The starting design is a 69-residue minibinder against S100-B, a calcium-binding protein. All structures and effects on binding described here come from computer prediction, not from experiments.

Target sequence: MSELEKAMIAIIEAFHQYSGKEGDKHKLKKSELKELINNELSHFLGEIKDQETVDKVMEALDCDGDAECDFQEFVAFIAMVTAACHEFFEQE

Starting binder sequence: SMQRAYNLFERQVLKSKSMPPKTAKLNIIIELLMFENIIDNMEDESEKDKEIMKQRGKRLADRVMKEIQ

Structure prediction before any mutation:
Amino acid sequence: MSELEKAMIAIIEAFHQYSGKEGDKHKLKKSELKELINNELSHFLGEIKDQETVDKVMEALDCDGDAECDFQEFVAFIAMVTAACHEFFEQE
Amino acid sequence: SMQRAYNLFERQVLKSKSMPPKTAKLNIIIELLMFENIIDNMEDESEKDKEIMKQRGKRLADRVMKEIQ
């Protein structure tokens, strides 16, 4: 398994680790998304402490309007974080 | 330097205006979070100067957010 494939598996595992905390649903609630960002993406995004920021992120990525983040929406979010990180490093 | 980080952030936020509105809003939120984290981690800057720069970034993000809607 390549390093790229390992990274993609890590993305999948992170989603399920946080989405499964409140029953058998396979979507991320706002609290679970906040927890994921703060525990797994803090070096890129810092720590999110305010509810307004969490609300804005969820609203922007919630295509279905159910106030939860499915896996496809999560992958799109990860892609955008990765692209932003790449832009900052490349401009050095 | 904080100014260099701001210039990059500004370019990315303004570039977001060419995206579909929902995608642009998400991108701006991500860029702002990353910018603020970069500012916070600068070791040779005063906390007052860091806060000024973070507020400048927030104002730009808010302005562009309103233009997208």
């Amino acid at each position: 398994m390549s390093e790229l494939e390992k990274a993609m598996i890590a993305i999948i595992e992170a989603f399920h680790q946080y989405s499964g905390k409140e029953g058998d649903k396979h979507k991320l609630k706002k609290s679970e998304l906040k927890e994921l960002i703060n525990n797994e993406l803090s070096h890129f995004l810092g720590e999110i402490k305010d509810q307004e920021t969490v609300d804005k992120v969820m609203e922007a990525l919630d295509c279905d309007g159910d106030a939860e983040c499915d896996f496809q929406e999560f992958v799109a979010f990860i892609a955008m974080v990765t692209a932003a990180c790449h832009e900052f490093f490349e401009q050095e | 330097s904080m100014q260099r980080a701001y210039n990059l952030f500004e370019r990315q936020v303004l570039k977001s205006k060419s995206m579909p509105p929902k995608t642009a809003k998400l991108n701006i939120i991500i860029e702002l979070l990353m910018f603020e984290n970069i500012i916070d981690n600068m070791e040779d800057e005063s906390e007052k100067d860091k806060e000024i720069m973070k507020q400048r970034g927030k104002r730009l993000a808010d302005r562009v957010m309103k233009e997208i809607q």

The binder's second helix lays L26, I29, I30, L33, M34 and I38 along a largely hydrophobic target surface that includes L45, V57, M80 and F88. On either side, binder K22 and N37 hydrogen-bond to the target's backbone, while the first helix meets target E87, F88 and Q91. Each round alters the reference, meaning the best binder so far.

What happens with L8I and M34I together, where the leucine touches target F88 and Q91 and the methionine touches target L45, A84, C85 and F88?

The pair ranks better and becomes the reference. Both isoleucines keep those partners, and I8 adds target E87. Binder F9 gains contact with F88, while binder L33 loses target T53. Branched side chains may fit more snugly, but neither replacement can be credited alone.

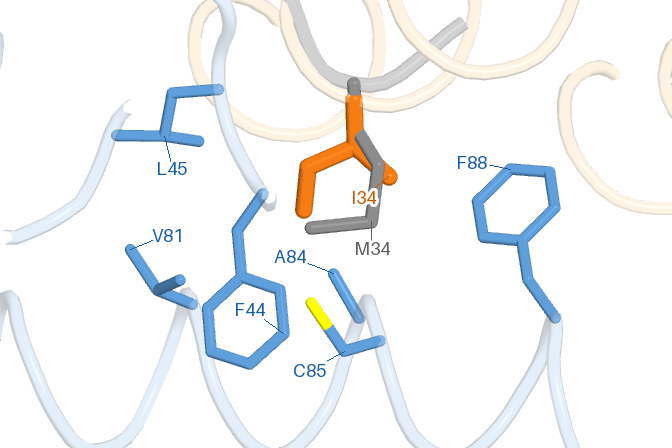
M34I is shown with the old side chain gray, the new one orange, and target residues, including L45, A84, C85 and F88, blue. These views use one predicted model apiece and draw its polar contacts as dashes; the description keeps to bonds found in a majority of the models.

How does I29T fare, given that this isoleucine rests against target K56 and V57?

It underperforms in silico and is dropped. Threonine keeps only V57, although binder L33 regains target T53. The smaller, more polar side chain probably covers this patch less well.

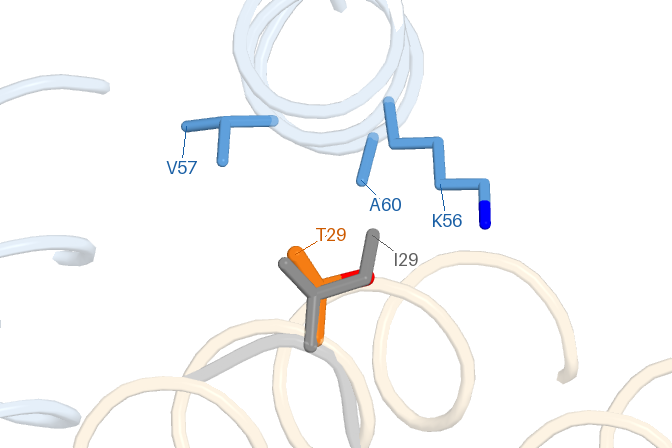
I29T is shown beside target K56, V57 and A60.

Binder K22 touches target A60 and hydrogen-bonds to the D62 backbone, while binder L33 grazes target F44, L45, I48 and T53. What do K22R and L33F do?

Together they are predicted to weaken binding, and neither is kept. Arginine retains the hydrogen bond and trades A60 for target C63, while phenylalanine settles against target L45, I48, T53 and V57. These contacts do not explain the decline.

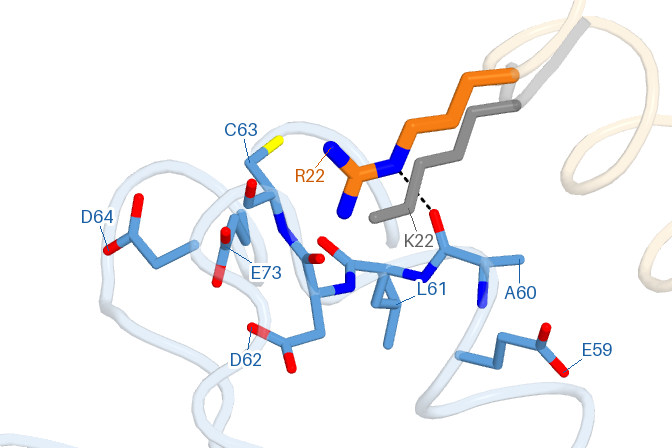
K22R is shown near target A60, D62 and C63.

What about I8V and I30V, shortening one side chain at target E87, F88 and Q91 and another at target F77, M80 and V81?

The design ranks about the same, so the reference stands. Both valines keep every partner, suggesting that these sites tolerate slightly smaller hydrophobic residues.

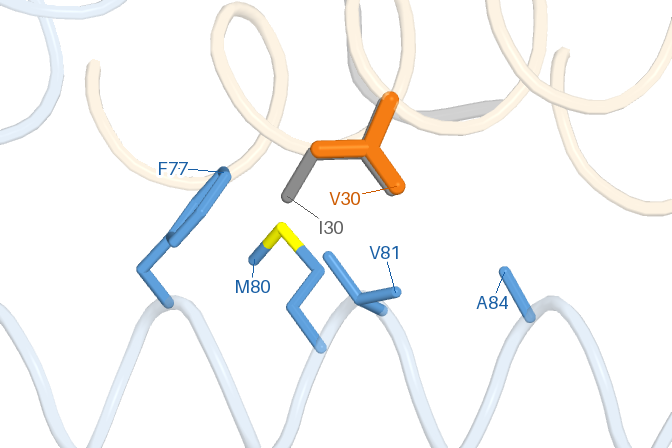
I30V is shown among target F77, M80 and V81.

And I34V, where isoleucine sits among target L45, A84, C85 and F88?

Predicted binding hardly changes, and I34 stays. Valine loses L45 but holds the other three, and binder L33 picks up target T53. The remaining hydrophobic contacts seem sufficient.

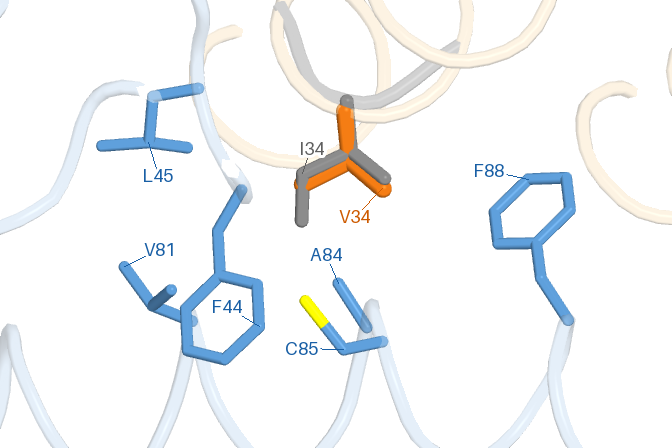
I34V is shown with target L45, A84, C85 and F88.

What comes of E31F, at a glutamate lying against target A84?

This replacement is predicted to boost binding and is carried forward. Phenylalanine keeps A84 and also reaches target E87 and F88. It likely adds nonpolar packing while removing a negative charge near the acidic E87.

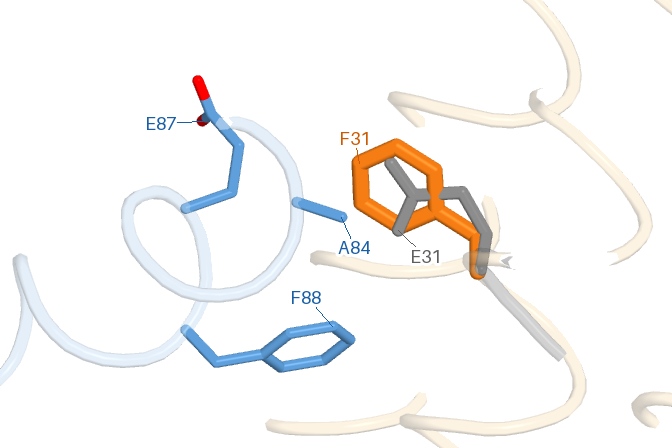
E31F is shown beside target A84, E87 and F88.

How does the site formed by target F77, M80 and V81, occupied by binder I30, respond to I30W?

The design ranks far worse and is discarded. Tryptophan adds target L45 and V57, and binder L33 meets target I48, but binder K22 and N37 lose their hydrogen bonds to the target backbone at D62 and F44, respectively. The bulky ring may shift the whole helix.

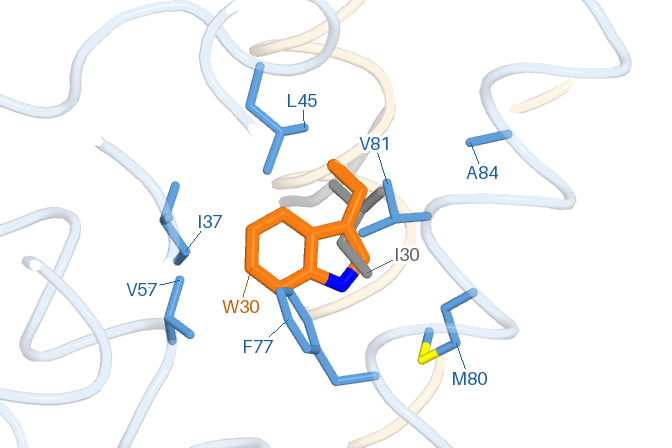
I30W is shown among target L45, V57, F77, M80 and V81.

Binder A5 only brushes target F88. What does A5P do?

It outperforms the reference in silico and takes its place. Proline makes fuller contact with F88. Although proline often disrupts helices, it is probably tolerated this near the start of one, where its ring can lie against the aromatic side chain.

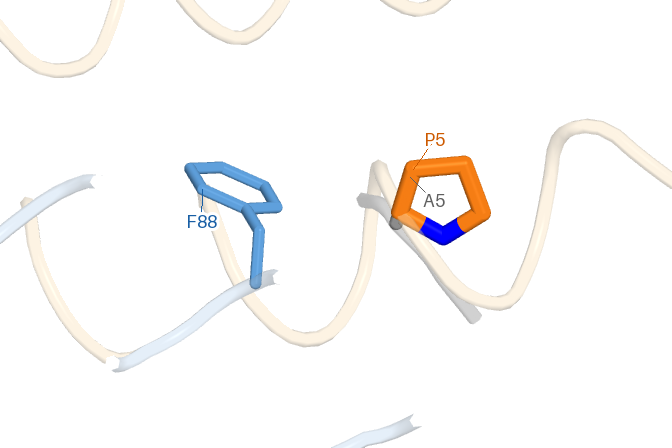
A5P is shown next to target F88.

What does I8V do by itself, with the isoleucine now touching target E87 and F88?

It performs about equally in silico and is not adopted. Valine keeps both partners, though binder I34 loses target C85. The extra carbon at position 8 appears dispensable.

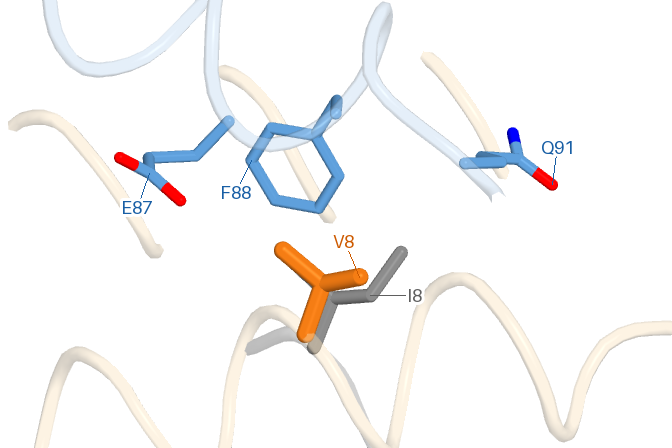
I8V is shown near target E87, F88 and Q91.

Binder Q12 touches and hydrogen-bonds to target E87, and binder I34 contacts target L45, A84, C85 and F88. What follows from Q12F with I34E?

This round is predicted to diminish binding sharply, and both are dropped. F12 touches E87 without the hydrogen bond, while E34 loses L45 and bonds to the C85 backbone. Binder T23 also takes over from binder N27 at target M80. Burying a charge among nonpolar residues is a plausible cost, but the replacements are not tested separately.

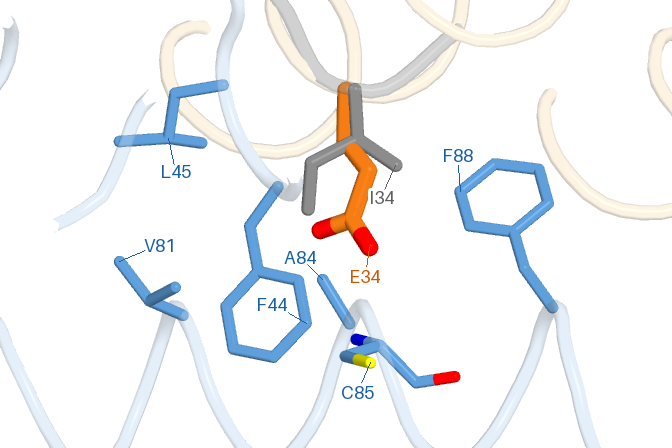
I34E is shown among target L45, A84, C85 and F88.

What if F31W changes the ring that rests on target A84, E87 and F88?

It underperforms by a wide margin in silico, so F31 remains. Tryptophan touches the same three residues, but binder I8 and Q12 lose E87, including the Q12 hydrogen bond. The larger ring may crowd the first helix away.

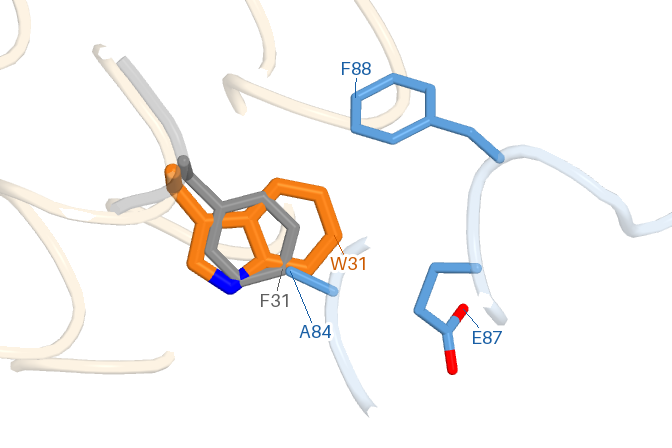
F31W is shown with target A84, E87 and F88.

How does K22F fare, at the lysine that meets target A60 and bonds to the D62 backbone?

It is expected to hurt binding and is set aside. Phenylalanine merely skims A60, and the hydrogen bond disappears, which probably removes a useful polar anchor.

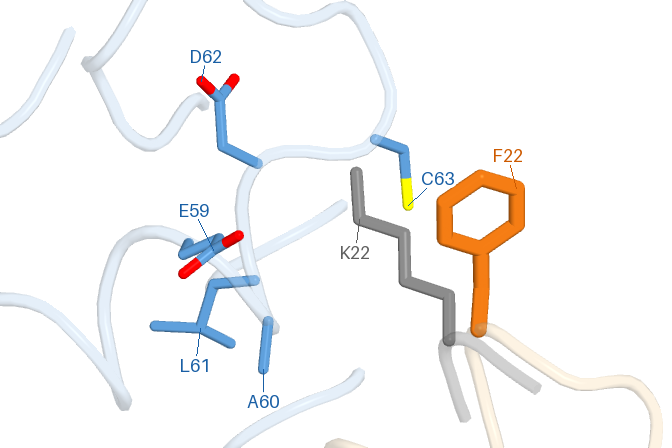
K22F is shown near target A60, D62 and C63.

Binder I29 now leans on target K56 alone. What is the effect of I29K?

The design ranks worse, and isoleucine stays. The new lysine still touches K56, so the cost may come from placing two positive charges together where a hydrophobic side chain used to sit.

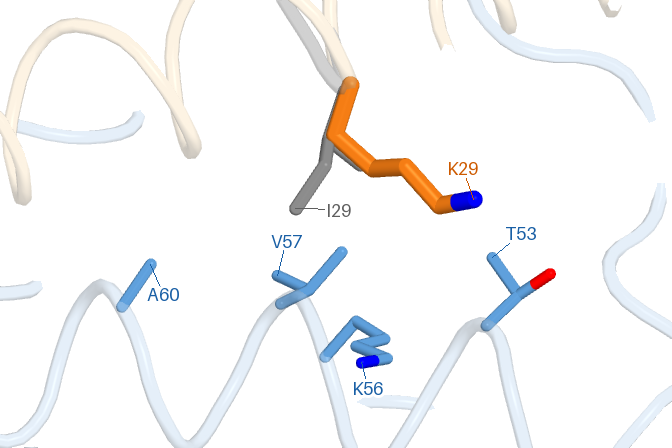
I29K is shown beside target T53, K56 and V57.

What about I38M, where the isoleucine contacts target F88?

The ranking is essentially unchanged, as is the reference. Methionine also reaches F88, while binder I34 loses target C85. Either hydrophobic residue seems to serve here.

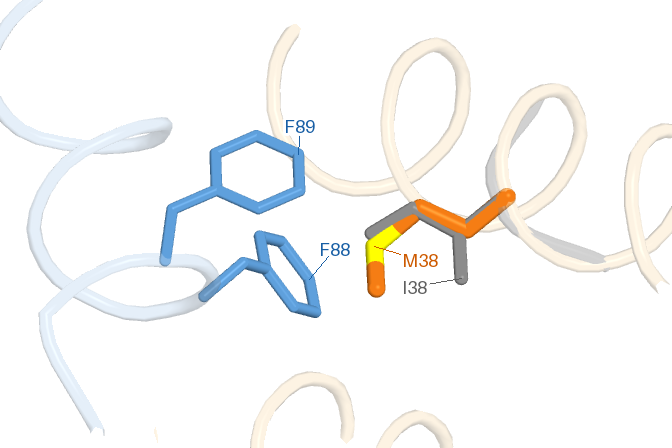
I38M is shown with target F88 and F89.

Binder R11 now only grazes target E87 and Q91. What does R11F do?

It is expected neither to help nor to hurt, and is not kept. Phenylalanine finds no lasting target contact, suggesting that this position contributes little.

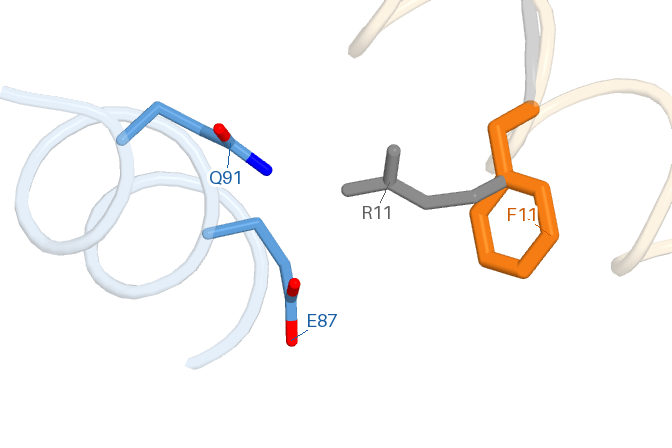
R11F is shown near target E87 and Q91.

And I8V with R11M, changing the isoleucine at target E87 and F88 along with the arginine skimming target E87 and Q91?

The pair ranks about level with the reference, which stays. Valine holds both partners and methionine makes no consistent contact, in keeping with the tolerance seen earlier at each site.

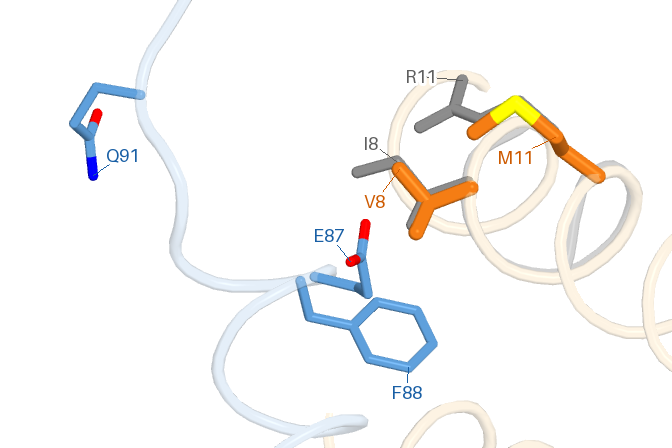
I8V and R11M are shown beside target E87, F88 and Q91.

What does L26P do where leucine nestles against target A60, L61 and M80?

Binding is predicted to weaken, so leucine is retained. Proline loses L61, binder K22 loses its bond to target D62, and binder N27 leaves M80. Proline's shorter reach and missing backbone hydrogen-bond donor may unsettle this stretch of helix.

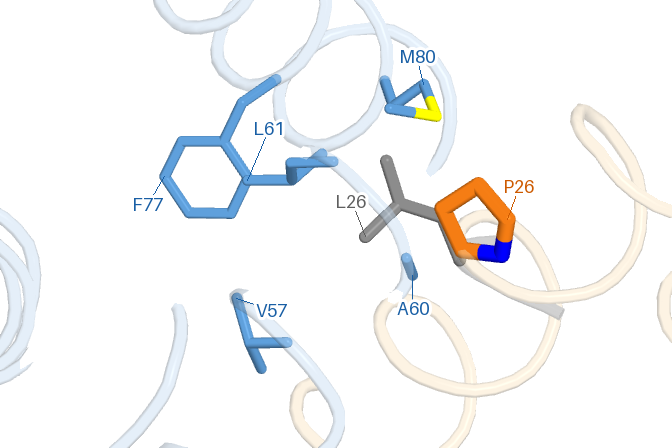
L26P is shown among target A60, L61 and M80.

How does F9I fare, given that the phenylalanine touches target F88?

It makes little difference in silico and is not adopted. Isoleucine has no persistent target contact, so this particular link to F88 appears optional.

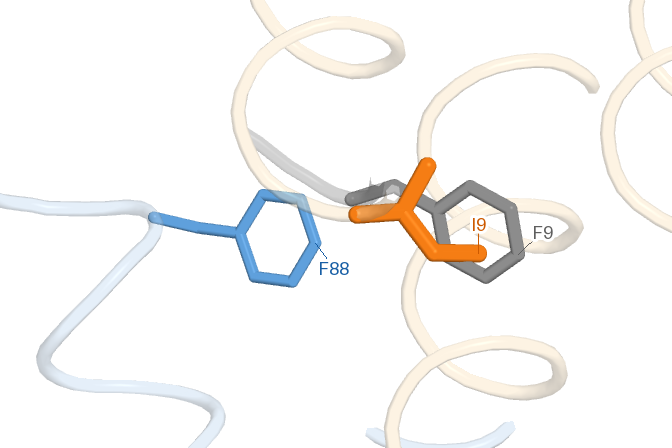
F9I is shown near target F88.

The best design carries A5P, L8I, E31F and M34I. It ranks far better than the start, and its interface is predicted with confidence.

Final binder sequence: SMQRPYNIFERQVLKSKSMPPKTAKLNIIIFLLIFENIIDNMEDESEKDKEIMKQRGKRLADRVMKEIQ

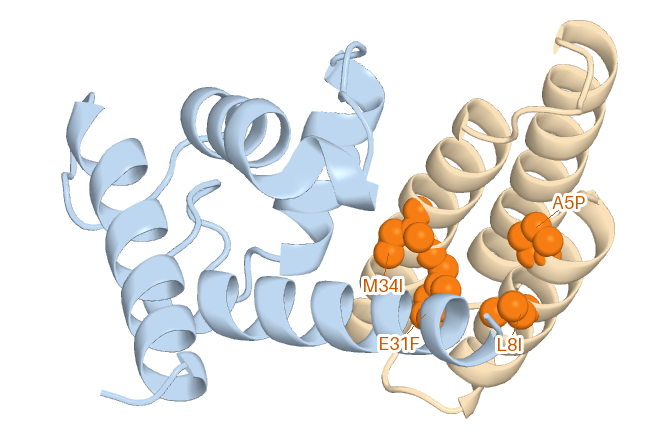
The final complex is shown with the target pale blue, the binder pale orange, and side chains that differ from the start as orange spheres.

What, then, does S100-B want from a binder? The predictions favor a helix with medium-sized hydrophobic residues at binder positions 26, 29, 30 and 34, covering target K56, A60, L61, F77, M80, V81 and L45 through to F88. Valine also serves at 30 and 34. Around target F88, phenylalanine at binder position 31 and proline at 5 each bring a predicted gain. Binder R4, Q12, K22 and N37 supply the surrounding hydrogen bonds, while positions 8, 9, 11 and 38 tolerate the replacements tried.

The predictions disfavor tryptophan at 30 or 31, threonine or lysine at 29, proline at 26 and phenylalanine at 22. The pairs K22R with L33F and Q12F with I34E also fare poorly, though the blame within each is unresolved. Overall, they favor filling the hydrophobic surface with side chains that leave neighboring hydrogen bonds intact.